# Exploring a minibinder for an archaeal Hsp20 protein

Our target is an Hsp20/alpha crystallin family protein from Candidatus Lokiarchaeota: MALVENEKSKAMQESKTKEEQDEVYYRVFPDMRRRINYEDKKIFIEVSLPGVKKENITLKVLPTWFHLIGRRGHMEYSANQAFGAEVVPEKTKAKYDNGLLEITAYIRDPMDDAKEISL

We start from this 90-residue minibinder: VEEEEEEEESELAGFRPEEFEAFLKFELENARNKEDREILKEMLRILEEARLSPKKKKRIYRALMELIQDEPISFKELHEEIRKLIAAAQ

The predicted pose of the binder on its target:
């Protein structure tokens, strides 16, 4: 006879969080393309997240990096990437449609800190 | 006139040390199981307890950010690397 204490303890722990009940996750780096438009000072990033629902995407943007998690069943897409330049997180935009996440980041313009001297 | 000067390892990356800790907090907030939560908490704790000087912190965190780029690293391997870099920095 199996020990009731062991099964009860295990069952309680697994029922406390939904993620621990479905916790087998395979972390994979998603297919990704990056393009810099220097004329417009924009960085375009396209991330392929096939089968991931929009609500299961977490994207955090920092001045030089972004962090992405996209979950689909037992799979977790995970990306931690440098932009390649300093961007303005507050201006960063993202659009998700049919498994394609499109991120537009805006390179910080040092001329915003420049002082124009009157003549 | 001194634009276009490129210094990859000192200035052009624009690396901010707080961004590595932000990564750890991001992963902690999204951790799926108890084991991952505990090891992420431990990584944050040992970095805080190391009391790295600003210069050492910048160097170490840059190396760690490069390590986590692209392919996902296991949190166990990341924890080991953090300990190694701290020990080498003394």
């Amino acid at each position: 006879m199996a020990l009731v204490e062991n099964e009860k303890s295990k069952a309680m722990q697994e029922s406390k969080t939904k993620e621990e009940q479905d916790e087998v996750y395979y972390r994979v780096f998603p297919d990704m393309r990056r393009r810099i438009n220097y004329e417009d000072k924009k960085i375009f990033i396209e991330v392929s997240l096939p089968g991931v629902k929009k609500e299961n995407i977490t994207l955090k943007v920092l001045p030089t990096w972004f962090h992405l998690i996209g979950r689909r069943g037992h799979m977790e897409y995970s990306a931690n990437q440098a932009f390649g330049a300093e961007v303005v997180p507050e201006k960063t935009k993202a659009k998700y449609d049919n498994g394609l996440l499109e991120i537009t980041a805006y390179i910080r313009d040092p001329m915003d800190d420049a002082k124009e001297i009157s003549l | 006139v001194e634009e276009e000067e490129e210094e990859e390892e000192s200035e052009l990356a624009g690396f901010r040390p707080e961004e590595f800790e932000a990564f750890l907090k991001f992963e902690l907030e999204n951790a799926r199981n108890k084991e991952d939560r505990e090891i992420l908490k431990e990584m944050l704790r040992i970095l805080e307890e190391a009391r790295l000087s600003p210069k050492k912190k910048k160097r170490i965190y840059r190396a760690l950010m490069e390590l986590i780029q692209d392919e996902p690293i296991s949190f166990k391997e990341l924890h080991e690397e953090i300990r190694k870099l701290i020990a080498a920095a003394q």

The site is largely made of strands. The binder's first helix lies across target residues L62, W65, H67, I69 and N80, while binder loops reach target E86, R71, Q81 and R27. All the structures and outcomes we discuss are computed rather than measured, so real binding may differ.

## A13V+R37Q+M65I

Against the target, the A13V+R37Q+M65I form is predicted to perform far worse than our starting design, which remains the running best. In helix 3, I65 touches target W65 as methionine does. Loop position 13 only grazes the target either way, and position 37 in helix 2 loses a marginal contact. Elsewhere, binder E19 loses a hydrogen bond to the target W65 backbone. We cannot single out one swap as the cause.

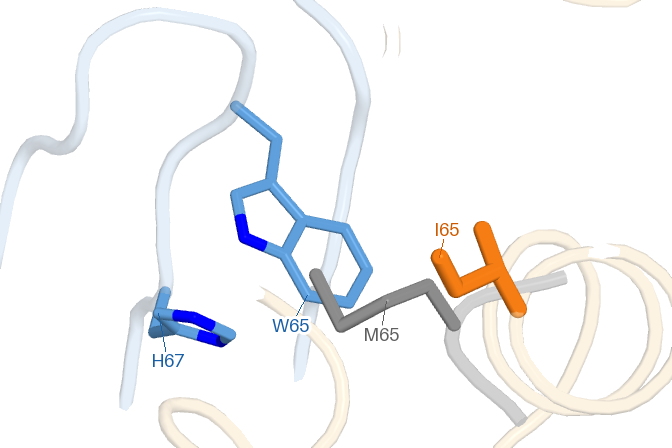
M65I beside target W65 and H67, with the old side chain gray, the new one orange and target residues blue. These views use one predicted model apiece and draw its polar contacts as dashes; a bond that most other predictions lack is treated as absent in the text.

## N30H

The sequence containing N30H is expected to bind more loosely, so we leave it behind. In helix 1, histidine preserves asparagine's contact with target I69 and its backbone hydrogen bond to target R71, and also reaches target T58. That sounds like a gain, and the contacts do not explain the decline.

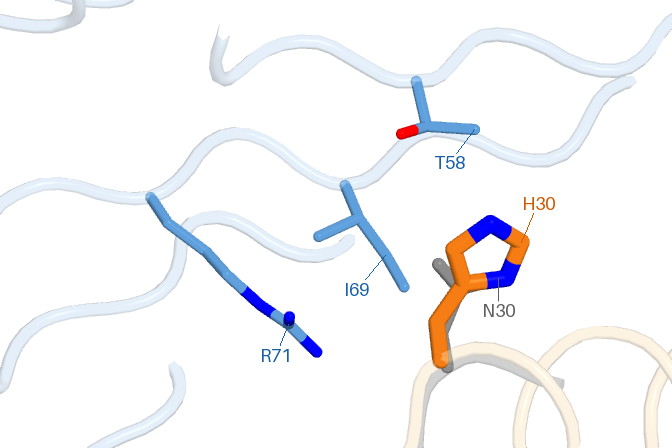
N30H with target T58, I69 and R71.

## D70G

There is reason to expect that D70G makes binding stronger, and it becomes the running best. The loop aspartate hydrogen-bonds to target Q81; glycine does so through its backbone, and neighboring binder Q69 now bonds to Q81 too. Perhaps glycine's flexibility lets the loop settle more comfortably. The gain comes even though binder E27 loses its salt bridge to target R27.

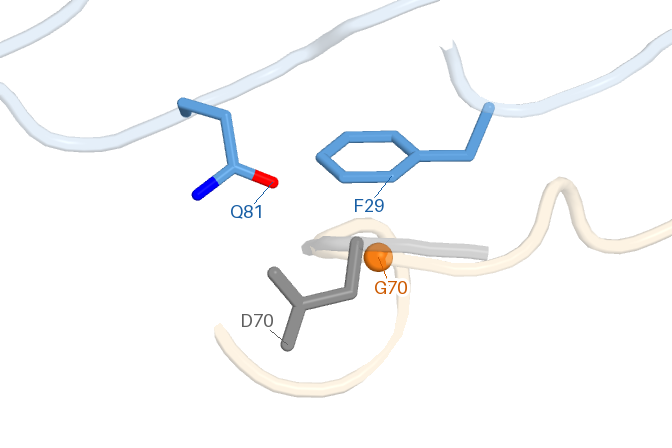
D70G with target F29 and Q81.

## R16K+R32L+F75L

When R16K+R32L+F75L is introduced into the running best, predicted binding declines, so we keep D70G alone. In the loops, K16 retains the salt bridge to target E86 but leaves P63, while L32 exchanges target Y25 for V24 and stays against R71. In helix 4, L75 loses phenylalanine's contact with target R27. These losses may outweigh any relief from removing a positive charge near R71.

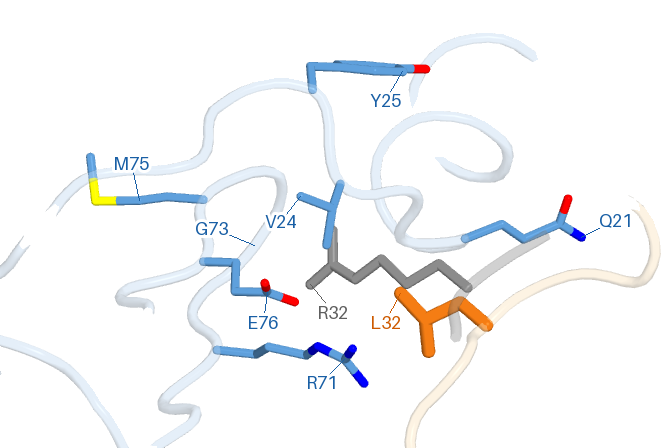
R32L with target residues including V24, Y25 and R71.

## E27H+N30H+M65G

Modelled binding by the E27H+N30H+M65G variant surpasses that of the running best, and we carry all three swaps forward. In helix 1, where E27 only skims the surface, H27 rests against target I69 and hydrogen-bonds to N80. Binder H30 again adds target T58. In helix 3, G65 largely releases target W65, which binder F15 now touches.

Remember that N30H alone is unfavorable in the starting design. Its companions may compensate, or it may behave differently in this background.

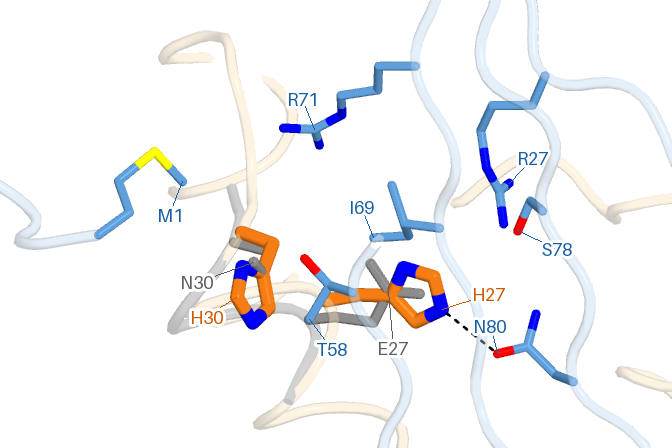
N30H and E27H with target residues including T58, I69, R71 and N80.

## R16T

Basically, R16T pushes predicted binding sharply downward, and we discard it. The loop arginine lies against target P63 and forms a salt bridge with E86. Threonine, short and uncharged, makes no lasting contact, and the binder shifts on the target. Because this swap comes alone, we can reasonably infer that arginine's reach and charge help anchor the loop.

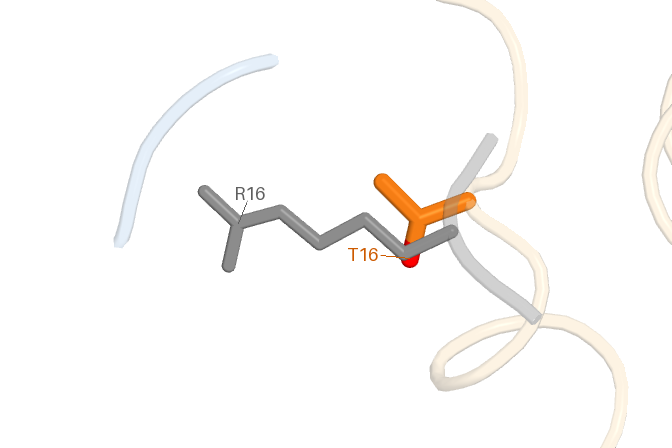
R16T, with the old binder laid onto the new pose and no target residue near enough to draw.

## A13G

The A13G form is predicted to perform on a par with the running best, which we leave unchanged. Neither alanine nor glycine holds a consistent target contact from this loop position, so the methyl group seems dispensable. Binder N33 loses a hydrogen bond to the target E23 backbone, apparently at little cost.

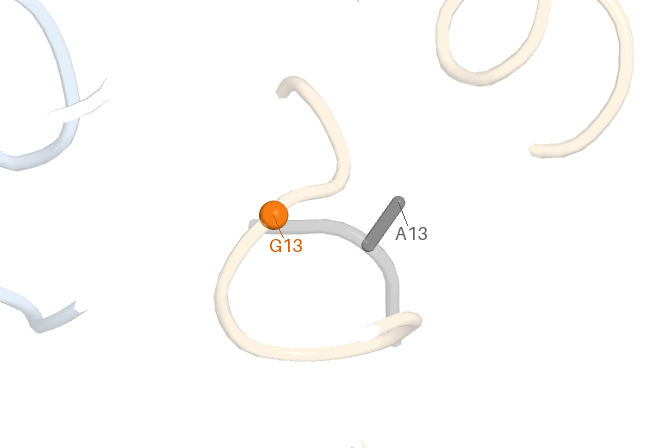
A13G, with no target residue near enough to draw.

## H27F

The sequence containing H27F is expected to bind far more loosely, so histidine stays. Both rings reach target I69 from helix 1, but phenylalanine can only lean against target N80, where histidine makes a hydrogen bond. Binder R32 also loses its salt bridge to target E23. The likely lesson is that this spot needs a polar group as well as a ring.

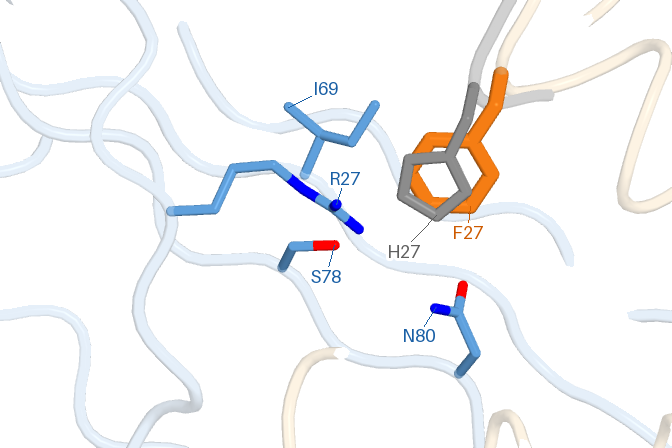
H27F with target R27, I69, S78 and N80.

## E19D+R32K+L85A

There is reason to expect that E19D+R32K+L85A makes binding weaker, and we set it aside. In helix 1, the shorter D19 still hydrogen-bonds to target T64 and touches W65, but loses L62 and the bond to T64's backbone. In the loop, K32 gives up target E23 and Y25 while remaining near positively charged R71. Position 85 in helix 4 is off the interface either way. Preserving charge appears not to be enough.

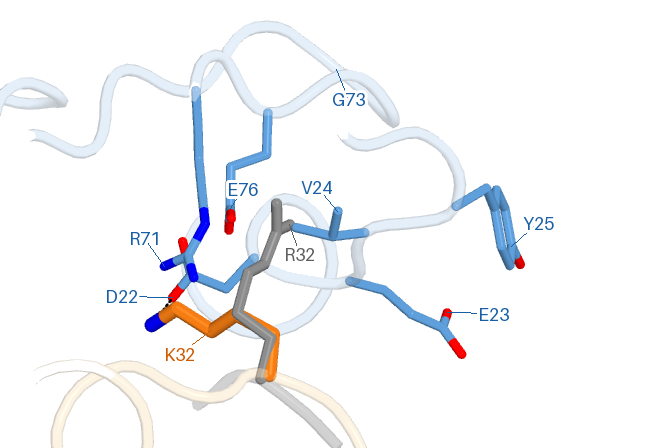
R32K with target residues including E23, Y25 and R71.

## E19N+R32T+G65F

When E19N+R32T+G65F enters the running best, computed binding declines steeply, and none of it is kept. Binder N19 only brushes the patch where glutamate hydrogen-bonds to target T64. Binder T32 trades the salt bridge with target E23 for a hydrogen bond to the V24 backbone. Although binder F65 gains contact with target W65, binder F15 loses it, and the whole pose moves, making individual effects hard to separate.

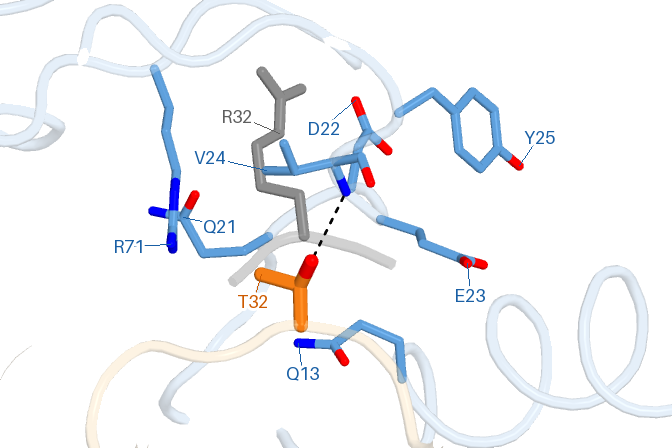
R32T with target residues including E23, V24, Y25 and R71.

## F15W+E19R+A22V

Predicted binding by the F15W+E19R+A22V variant trails far behind the running best, which stands. Beforehand, loop residue F15 touches target W65, while E19 and, faintly, A22 meet target L62 from helix 1. All three side chains grow, and one reverses charge. Crowding is plausible, but the variant cannot be placed reliably, so we have no new contacts to inspect.

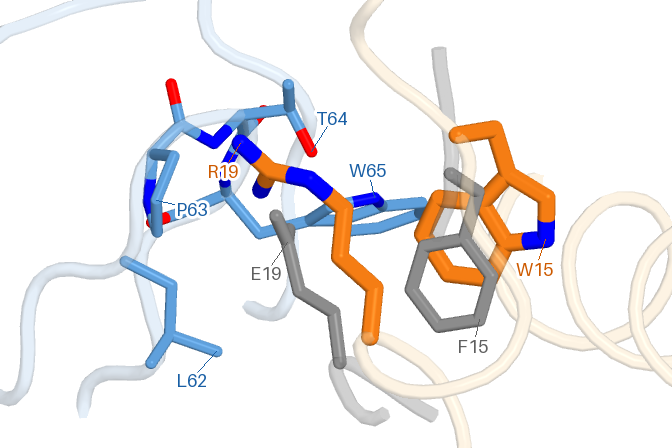
E19R and F15W laid onto the earlier design's pose, with target L62, P63, T64 and W65.

## R16L

Basically, R16L drives expected binding a long way down, so arginine stays. Leucine does find a partner, touching target T64 and hydrogen-bonding to it through the loop backbone. But it gives up target P63 and cannot form the salt bridge to E86. As with threonine, a neutral side chain seems a poor substitute.

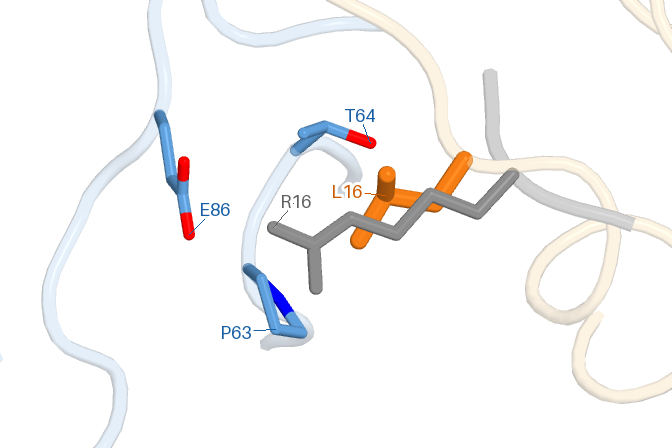
R16L with target P63, T64 and E86.

## R32H+I68V+Q69K

The R32H+I68V+Q69K form is predicted to perform far worse than the running best, and we drop it. Binder H32 gains hydrogen bonds to target R71 and E76 but lacks the E23 salt bridge. In helix 3, V68 still touches target W65. So does loop residue K69, which loses glutamine's contact with target Q81 and hydrogen bond to the A82 backbone. The new bonds apparently cannot offset the combined losses.

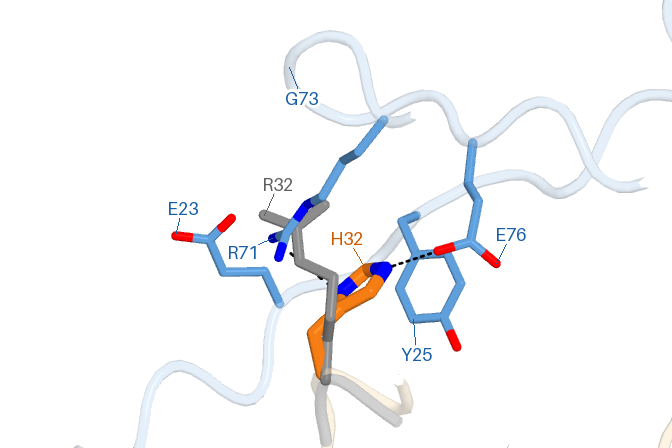
R32H with target E23, Y25, R71, G73 and E76.

## R16D+F26Y+Q69L

The sequence containing R16D+F26Y+Q69L is modelled to bind much more loosely and goes no further. With no trustworthy pose, we can only reason from the old contacts. Binder D16 could repel target E86. Binder Y26 adds a hydroxyl to a helix 1 ring nestled among target T58, K60, H67, L68 and I69. And binder L69 removes a polar side chain beside target Q81 and A82. Any of these could hurt.

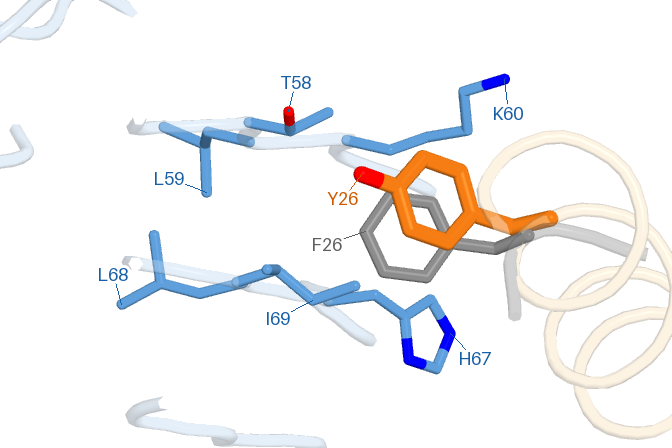
F26Y laid onto the earlier design's pose, with target residues including T58, K60, H67 and I69.

## E19L

There is reason to expect that E19L makes binding much weaker, so we retain glutamate. It lies against target L62, T64 and W65 and hydrogen-bonds to T64, including its backbone. Leucine's side chain cannot make those bonds, and no reliable pose emerges. This isolated swap suggests that glutamate's polar tip helps position helix 1.

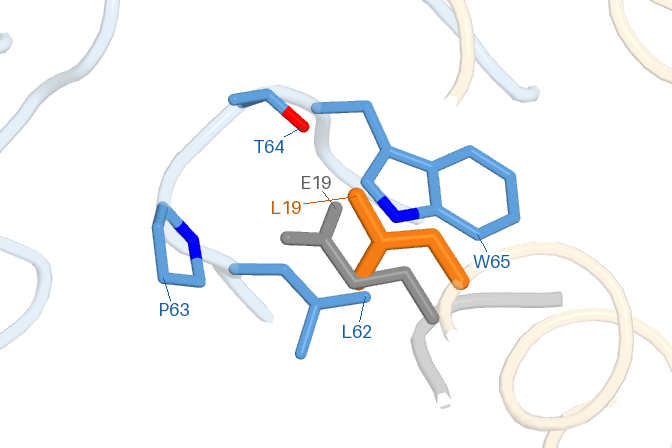
E19L with target L62, P63, T64 and W65.

## A31M

When A31M is introduced, predicted binding falls sharply, and the running best stands. The loop alanine just grazes target R71, and methionine finds no stable partner. Nearby, binder N33 loses target D22, and binder D36 loses its hydrogen bond to target Y25. Extra bulk may disturb the loop, though direct contacts alone do not explain so large a drop.

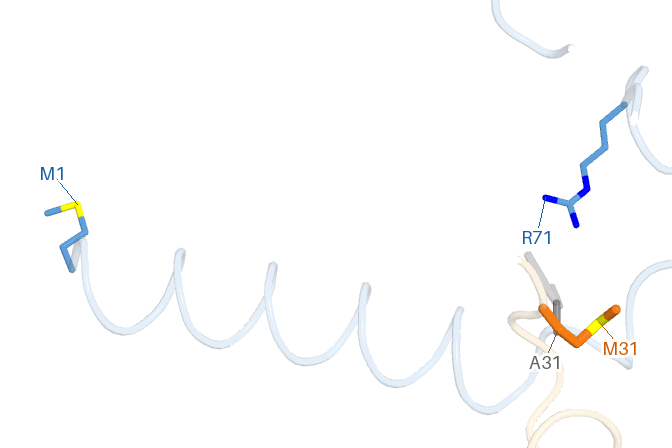
A31M with target M1 and R71.

## N33Y+G70S+S74A

Computed binding by the N33Y+G70S+S74A variant lags far behind the running best, so we reject these loop swaps. Binder Y33 keeps the hydrogen bond to the target E23 backbone but moves from D22 to Y25. Binder S70 loses glycine's backbone bond to target Q81, and binder A74 loses a faint contact with target R27. That fits a preference for glycine at position 70, without proving it.

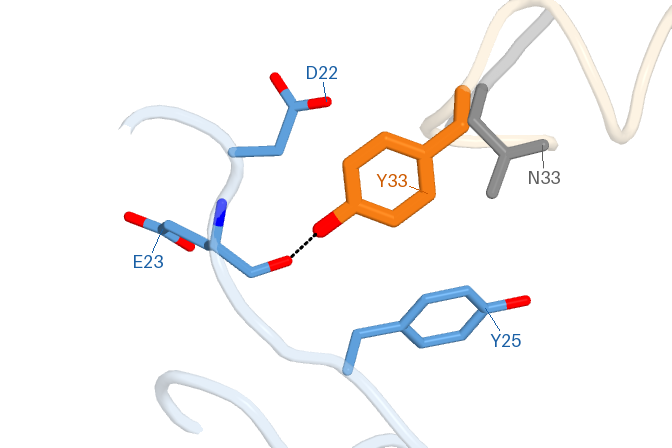
N33Y with target D22, E23 and Y25.

## E19F+R32K+F75Y

Basically, E19F+R32K+F75Y pushes modelled binding far downward, and we do not adopt it. Binder F19 touches target P63, T64 and W65 without glutamate's hydrogen bonds. Binder K32 again loses target E23 and Y25, while binder Y75 preserves contact with target R27. The pose shifts, and binder R16 separates from target P63 and E86. Notice how swaps can dislodge a residue that is itself unchanged.

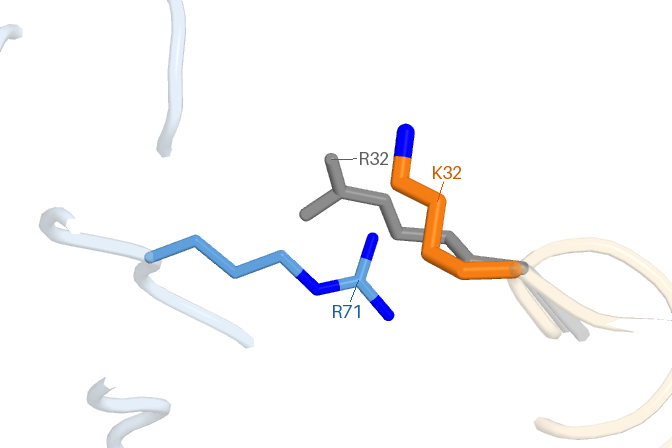
R32K with target R71, the old binder laid onto the new pose.

## What this target wants from a binder

Our best design overall carries E27H+N30H+M65G+D70G and is predicted to bind better than the start: VEEEEEEEESELAGFRPEEFEAFLKFHLEHARNKEDREILKEMLRILEEARLSPKKKKRIYRALGELIQGEPISFKELHEEIRKLIAAAQ

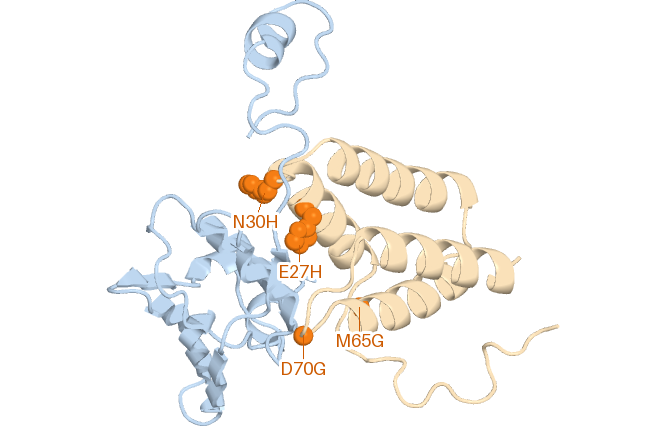
The final complex, with the target pale blue, the binder pale orange and side chains that differ from the start as orange spheres.

Its interface is confidently modelled, with helix 1 at the center. There, the predictions favor glutamate at binder position 19, long enough to hydrogen-bond to target T64 and its backbone, and histidine at 27, offering a ring to target I69 and a polar group to N80. Binder F23 and F26 supply aromatic contacts around target H67, though neither is tested alone. Binder H30 and G65 arrive in a successful combination, with no individual benefit established.

In the binder's loops, the predictions favor a long, positive arginine at 16 for target E86, a small alanine at 31, and glycine at 70 beside target Q81. Combined swaps give more tentative support to arginine at 32 for target E23 and Y25, glutamine at 69 for target Q81 and A82, and, in helix 4, phenylalanine at 75 against target R27.

So what should we avoid? The predictions argue against removing the positive charge at binder position 16, adding bulk at 31, or replacing the hydrogen-bonding side chains at 19 and 27 with purely hydrophobic ones.